# Binder substitutions against Alicyclobacillus N-(5'-phosphoribosyl)anthranilate isomerase

The target is N-(5'-phosphoribosyl)anthranilate isomerase from Alicyclobacillus.

Target sequence: MTVRIKICGLRPGDDLSFADSPWVSHVGFVFVPASRRYVAPESVRNMVAQLEGRAEAVGVFAGAGAEAVRAALARSGIRVAQLHGDEGPEVCDALREAGVQVWKSLSVAPSGEDAQALAARIETFAPHVDALLLDAAPPKSAPASVSGGHGRPFDWRVLPTAIGMVRTRTVLPPLWVAGGIHSGNVGDLLSVFEPDGIDVSSGVETGGRKDPRRIQALCNELAVRASCGAARSAQEAEQFVRQHEPRTVTSEEAIP

Starting minibinder: MDELLEEAGWSPEEQARFRRWVAEEGSAEERLVFEAIERNPRMRETLRGPAEKLIRKARRRLRR

Computed backbone of the complex, before any changes:
Amino acid sequence: MTVRIKICGLRPGDDLSFADSPWVSHVGFVFVPASRRYVAPESVRNMVAQLEGRAEAVGVFAGAGAEAVRAALARSGIRVAQLHGDEGPEVCDALREAGVQVWKSLSVAPSGEDAQALAARIETFAPHVDALLLDAAPPKSAPASVSGGHGRPFDWRVLPTAIGMVRTRTVLPPLWVAGGIHSGNVGDLLSVFEPDGIDVSSGVETGGRKDPRRIQALCNELAVRASCGAARSAQEAEQFVRQHEPRTVTSEEAIP
Amino acid sequence: MDELLEEAGWSPEEQARFRRWVAEEGSAEERLVFEAIERNPRMRETLRGPAEKLIRKARRRLRR
């Protein structure tokens, strides 16, 4: 299965045309008051309706109780909750029992993450969630209020080892990778580890707003990778890339 | 791609309309998904998610 894209941190008034892309499967709205990307749940209800099922909307929470999460989902018309704080498995279970699809974010140290420790945390949450999201922890100099969205990736080389350990012991839900991903580095991630999806926020922004050209450039990187997988020769791969060259104005040309 | 369209309940005539629609109206990404599966049928399972999304879009646009 090919990698899918979640575009997170949308606000009222953002252009949703990118949701037509075959690579985009999810969009995210931040319901964490401390976040610079915070939006009121009721303010995004029309946007969620405008998606018309082209992508699944996800509400992002940190430290909210199960009742507060359910209320925000009801006000926004969203059915998926991403728990991005210190919520334990019991909160995940309570929400799923109430019919909510639950994602749990786990913070990964930017460098030096212990693969066995990460595997243990994944194993703890795996049976309790509908997806896991592995997100770069903020740098030590950053404010401690909210993890994620700080724009720097963690060292992805821990992933093959940690995931390999867990898969011998448990069935994993879909795995997502977040933190500092953009069109310029997604190829490096995929050379090391192929997640089920990538969650992107700052990596597709210009001036703090979602930039359609950057979103398209990211989609094109995944499309180029799919072209190479379909091609029988280097010449065919080059032809696919040229025929589907991105229309964005980024400096990255789709020349293999 | 015929197999995915058949799974979605498209007749052979509707499949021909889909092919024309993708060629004439599809985005570069949408054409890439279609062409990758056509060139290498093993890509069908790899690209199933993107392809099913494309088929749903075509159904809405062709209103059948």

All structures and binding effects described here are computed, and none is measured.

## E35K/A36Q/T46V

E35K/A36Q/T46V scores far below the starting design, which remains the template, the best design so far. In the template, binder E35 hydrogen-bonds to target H244 and lies against F240. Binder A36 grazes target A230 and F240, and binder T46 shares a backbone hydrogen bond with target T2. The charge reversal at 35 or added bulk at 36 could be unfavorable, but the mutant has no reliable pose to show the cause.

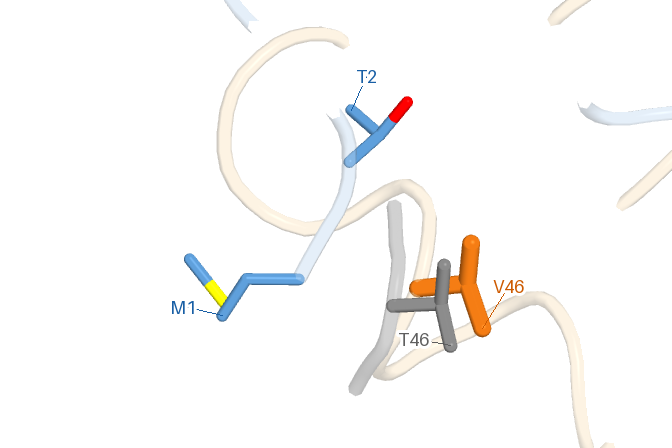
T46V beside target M1 and T2, with the old side chain gray, the new one orange and target residues blue. Dashes in these pictures mark polar contacts in a single prediction; the text counts only contacts that most of the models share.

## E35R/R39Y/R60Q

Predicted binding is weaker with E35R/R39Y/R60Q. Binder R35 loses the glutamate's hydrogen bond to target H244 and only brushes F240 and Q243. Binder Y39 keeps the contact with target F240 and adds A230, while position 60 stays marginal. Binder N40 gains a hydrogen bond to the target A230 backbone. The losses at 35 may outweigh these gains, though no substitution is isolated.

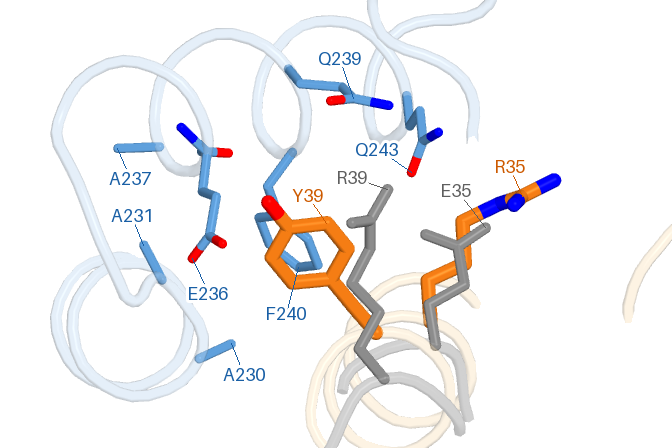
R39Y and E35R near target A230, F240 and Q243.

## R39M/R61N

R39M/R61N comes out behind in the prediction. Binder M39 rests on target A230, whereas arginine rested on F240, and binder N61 gives up a faint contact with target D20. Binder T46 gains packing against target T2. Losing the F240 contact, or a positive charge near the acidic D20, could explain the decline.

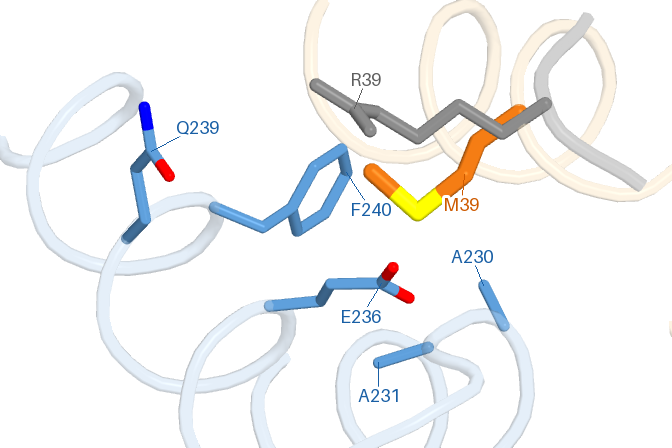
R39M with target A230, A231 and F240.

## E29D/P50V

E29D/P50V is predicted to be highly damaging. Binder D29, a methylene shorter than glutamate, still meets target P22 and W23 and hydrogen-bonds to Q216, but no longer to S21. Binder V50 retains target R4, P22 and W23 while losing T2. These modest losses hardly explain so large a drop; replacing proline may also alter the shape of binder helix 4.

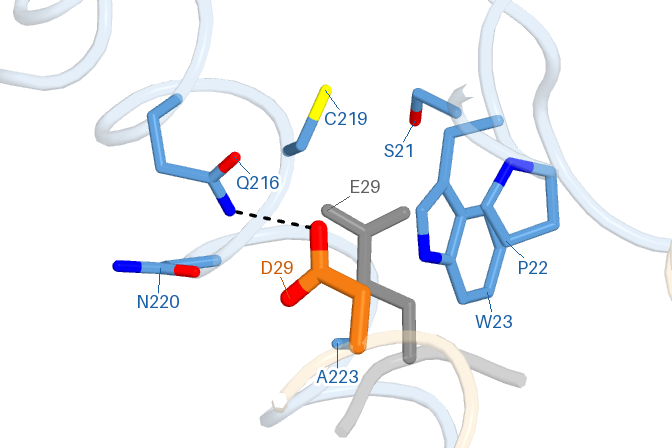
E29D among target S21, P22, W23 and Q216.

## G49F/R64K

Predicted binding is stronger with G49F/R64K, and this mutant becomes the template. Binder G49 only skimmed target M1 and R4, whereas F49 lies against R4, V24 and S25. An aromatic ring can cover the valine and the flank of the arginine, surface that glycine leaves open. Binder position 64 has no lasting contact before or after, so G49F is the likelier contributor, although it is not tested alone.

The pose also shifts. Binder E29, R39 and L47 gain packing against target S21, A231 and A226, respectively, while binder M43, P50 and K53 lose theirs against target G229, R4 and R54.

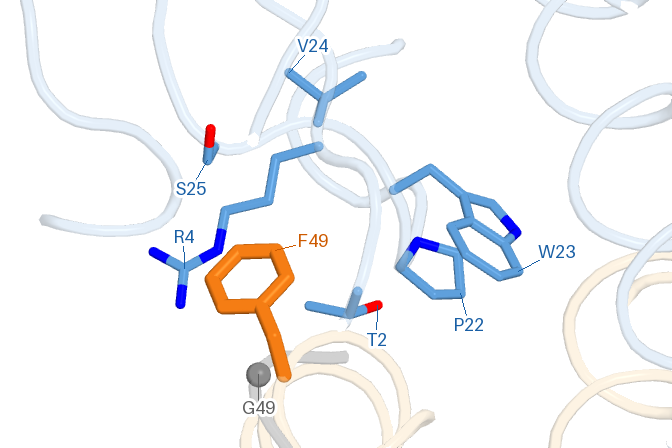
G49F beside target R4, V24 and S25.

## E29L/N40E/M43A

E29L/N40E/M43A scores below the new template. Binder L29 touches target P22 and C219 but cannot make the glutamate's hydrogen bonds to S21 and Q216. Target A230 loses its hydrogen bond and packing with binder N40, and the short binder A43 scarcely reaches it. Binder E30 and V33 also come away from target P22. The cost may lie in loosening both patches together.

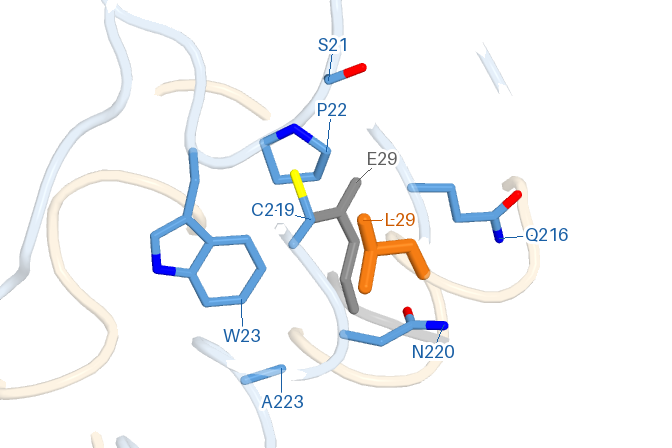
E29L with target S21, P22, Q216 and C219.

## E29L/E30D/K64R

E29L/E30D/K64R is predicted to be tolerated, scoring about level with the template, which is retained. Binder L29 trades the hydrogen bonds to target S21 and Q216 for nonpolar contact with P22 and W23. The shorter binder D30 only grazes target P22, and binder position 64 remains uninvolved. Those hydrogen bonds therefore seem dispensable when leucine can sit against the two target rings.

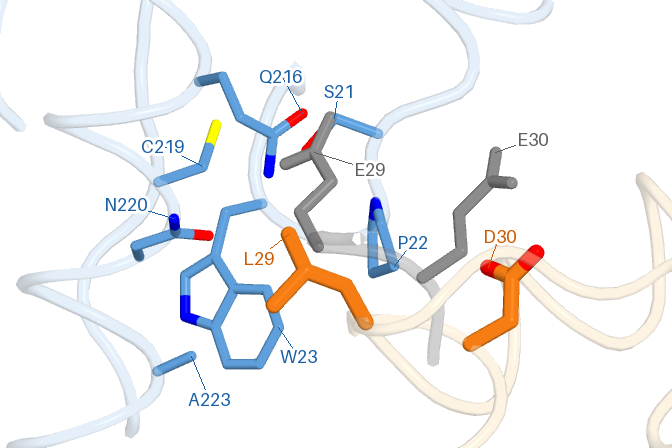
E29L and E30D near target S21, P22, W23 and Q216.

## E29A/F49S

E29A/F49S is computed to be strongly unfavorable. The mutant cannot be placed on the target with confidence, so its contacts are unknown. Binder A29 offers neither glutamate's hydrogen bonding nor leucine's bulk, and S49 lacks the ring that covered target R4, V24 and S25. Shrinking side chains on both contacting helices plausibly removes too much interface.

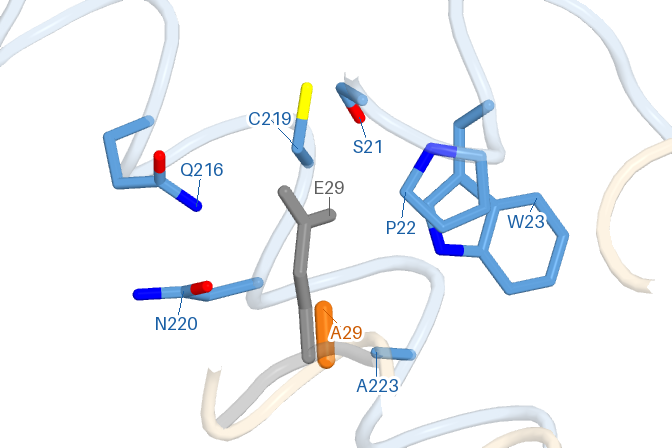
E29A laid onto the template's pose, with target S21, P22, W23 and Q216.

## E30S/E45R

The prediction puts E30S/E45R far behind the template. Binder S30 keeps little of the contact with target P22, but the tolerated D30 did likewise, and binder position 45 has no persistent contact in either form. Local contacts thus leave the result unexplained. Elsewhere, binder R60 loses a salt bridge to target D20 amid other rearrangements, which may matter, as may the binder's more positive charge.

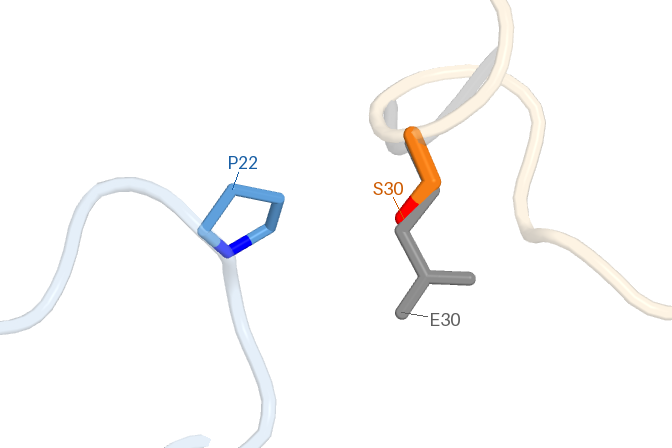
E30S beside target P22, with the old binder laid onto the new pose.

## P50Y/K53S

Predicted binding is much weaker for P50Y/K53S, and no dependable pose emerges. In the template, binder P50 nestles against target T2, P22 and W23, while binder K53 hydrogen-bonds to the backbone of target A19, S21, V24 and R54. Lysine's long chain and charged tip suit such a cluster of carbonyls. Serine is probably too short to reach them, and tyrosine may overfill the proline's site.

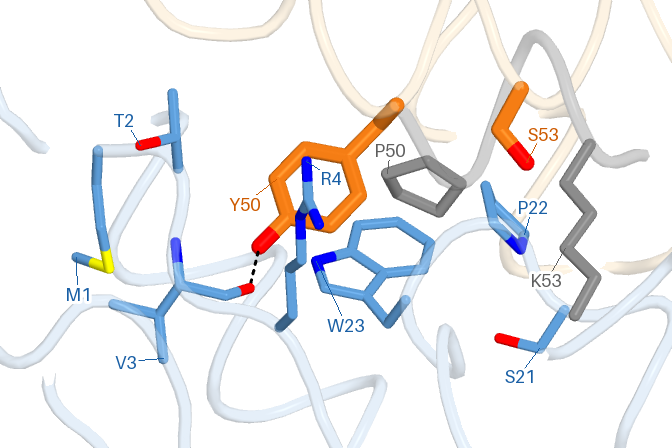
P50Y and K53S with target T2, S21, P22 and W23.

## E29I/A36D/R42Q

E29I/A36D/R42Q scores far below the template. Its placement is uncertain, leaving only the old contacts as a guide. Binder A36 sits just at the edge of target A226, S227 and A230, where aspartate might be crowded or poorly solvated. Binder I29 removes the hydrogen bonds to target S21 and Q216, as the tolerated leucine did, but its branching may fit less well. Binder R42 had only glancing contact with target A237.

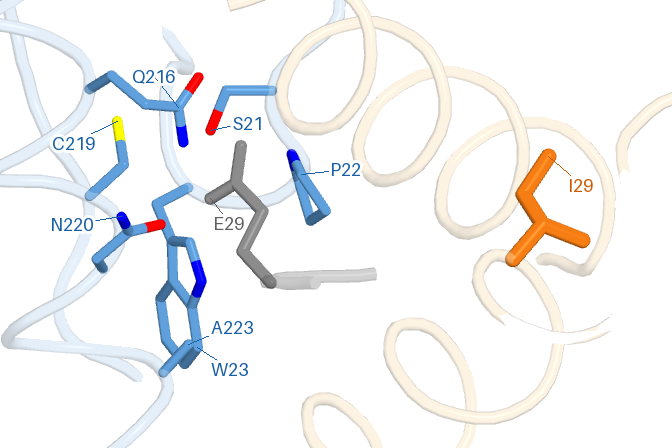
E29I laid onto the template's pose, near target S21, P22, W23 and Q216.

## T46S/P50A

T46S/P50A is computed to be unfavorable. Binder S46 exchanges packing against target M1 for backbone hydrogen bonding with T2. Binder A50 keeps target P22 but loses T2 and W23. The new hydrogen bonding may fail to repay the lost proline surface, a reading consistent with the poor results of the valine and tyrosine mutants.

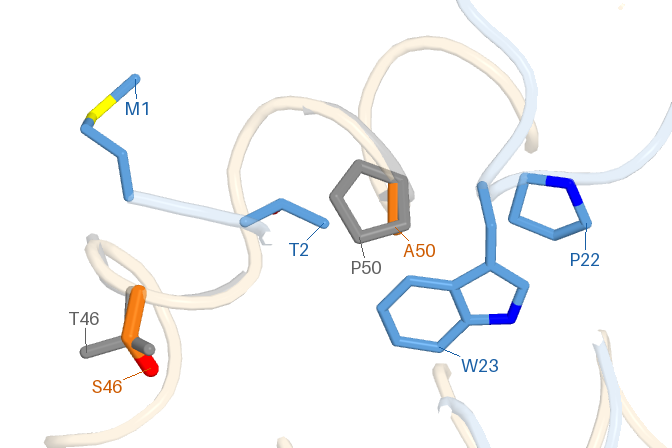
P50A and T46S beside target M1, T2, P22 and W23.

## E29L/E30D/N40E

E29L/E30D/N40E comes out ahead in the prediction and becomes the template. Binder L29 gives up the glutamate's hydrogen bonds and contacts target P22, W23 and V241, while binder D30 only skims P22. Binder E40 loses the asparagine's hold on target A230, and binder R39, M43 and L47 also release that region. In exchange, binder A28 gains target V241 and E245, and binder R31 gains target H244.

This mutant differs from the neutral E29L/E30D/K64R only at position 40 and the noncontacting position 64. That suggests N40E helps indirectly, perhaps by letting helix 3 settle toward target V241 and H244. Context matters, since E29L/N40E scores below the same template when joined by M43A instead of E30D.

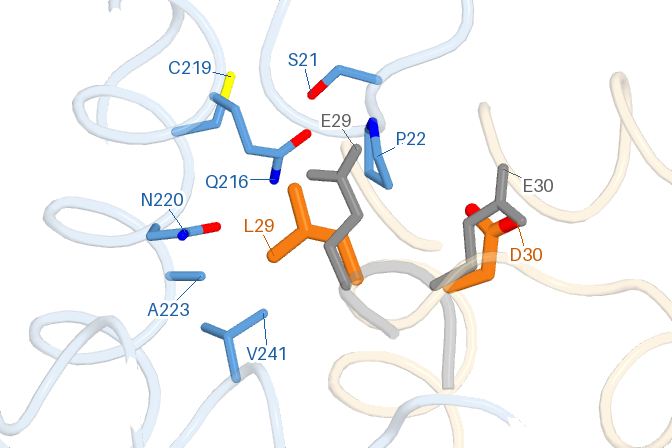
E29L and E30D with target P22, Q216 and V241, the old binder laid onto the new pose.

## S27Y/L32I

S27Y/L32I is predicted to be severely damaging to the new template, and yields no trustworthy pose. Binder L32 normally sits among target A223, F240, V241 and H244. Isoleucine has the same size but branches nearer the backbone, which may spoil that fit. Binder S27 hardly reaches target H244, and a bulky tyrosine there could also interfere.

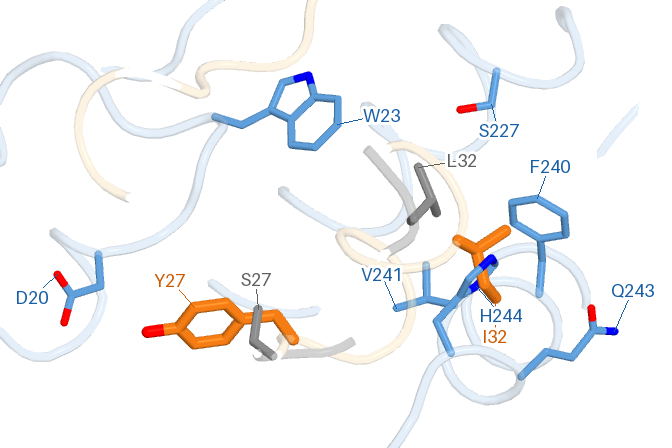
L32I and S27Y laid onto the template's pose, near target F240, V241 and H244.

## R31L/K57V

R31L/K57V comes out far behind in the prediction. Binder R31 hydrogen-bonds to the target H244 backbone and lies along H244 and P246; leucine cannot form that bond and contacts F240 instead. Binder V57 still touches target D20 and adds R54, but has no charge to complement the aspartate. Despite some gains elsewhere, binder A28 and L29 lose target V241, and binder L32 loses target H244, suggesting that R31 helps hold helix 3 in place.

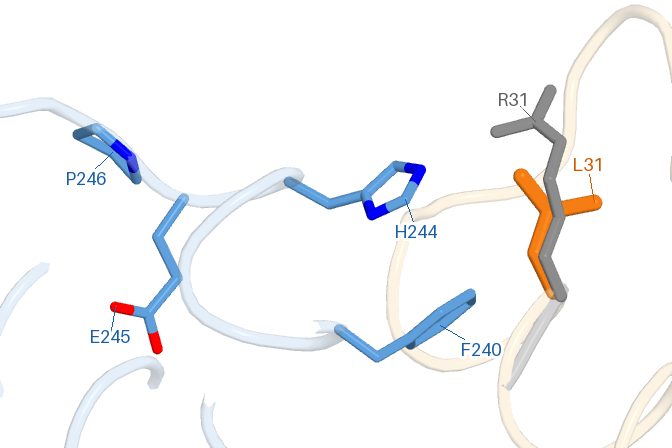
R31L with target F240, H244, E245 and P246.

## V33W/E35N

With V33W/E35N, predicted binding is far weaker, and the binder's position is unresolved. Binder V33 fits against target P22 and W23, where tryptophan may be too large. Binder E35 touches and hydrogen-bonds to target H244, which the shorter, neutral asparagine may not reach. Either substitution could be responsible.

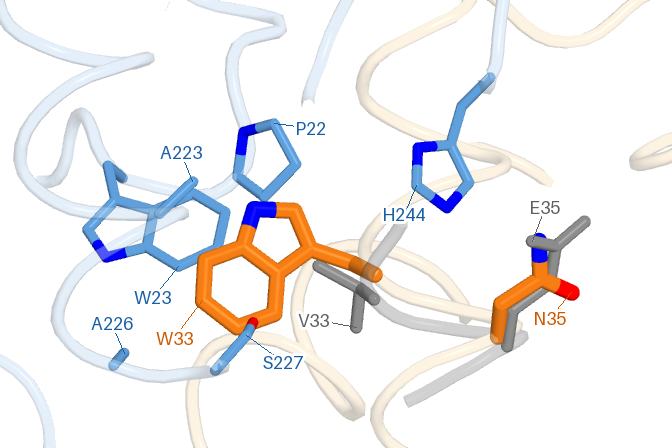
V33W and E35N laid onto the template's pose, beside target P22, W23 and H244.

## The final design: E29L/E30D/N40E/G49F/R64K

The best design combines G49F/R64K with E29L/E30D/N40E. It scores far above the starting design, and its interface is predicted with confidence.

Final sequence: MDELLEEAGWSPEEQARFRRWVAEEGSALDRLVFEAIEREPRMRETLRFPAEKLIRKARRRLRK

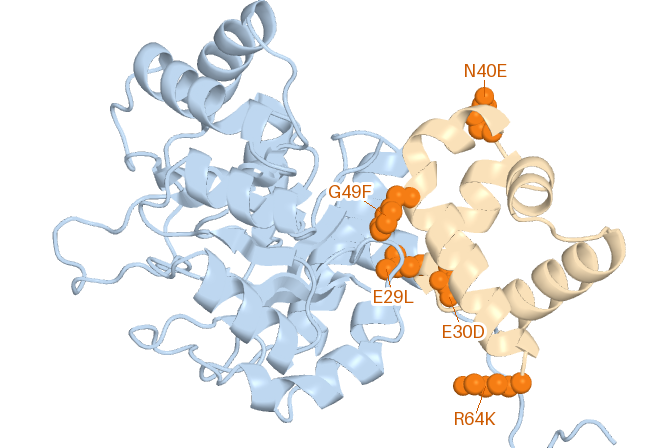
The whole final complex, with the target pale blue, the binder pale orange and side chains that differ from the start as orange spheres.

## What the predictions favor

The predictions favor two binder helices meeting over target P22 and W23 with small or medium nonpolar side chains, here L29, V33, L47 and P50.

On helix 4, they favor an aromatic F49 against target R4, V24 and S25, and a long, cationic K53 reaching the target backbone at A19, S21, V24 and R54. Binder T46 contributes a backbone hydrogen bond to target T2. Basic residues suit the surroundings of target D20, which touches binder K57 and forms salt bridges with binder R60 and R61.

On helix 3, the preferred arrangement sets the nonpolar A28, L29 and L32 against target V241, with the long, polar R31 and E35 hydrogen-bonding to target H244. With these in place, contacts around target A230 and hydrogen bonds from binder position 29 appear expendable.

The predictions disfavor mutants that replace binder P50 or E35, shrink F49 or K53, remove the charges at 31 and 57, put isoleucine at 32, or enlarge positions 27, 33 or 36. Each of these changes comes with other substitutions, so the individual warnings remain inferences.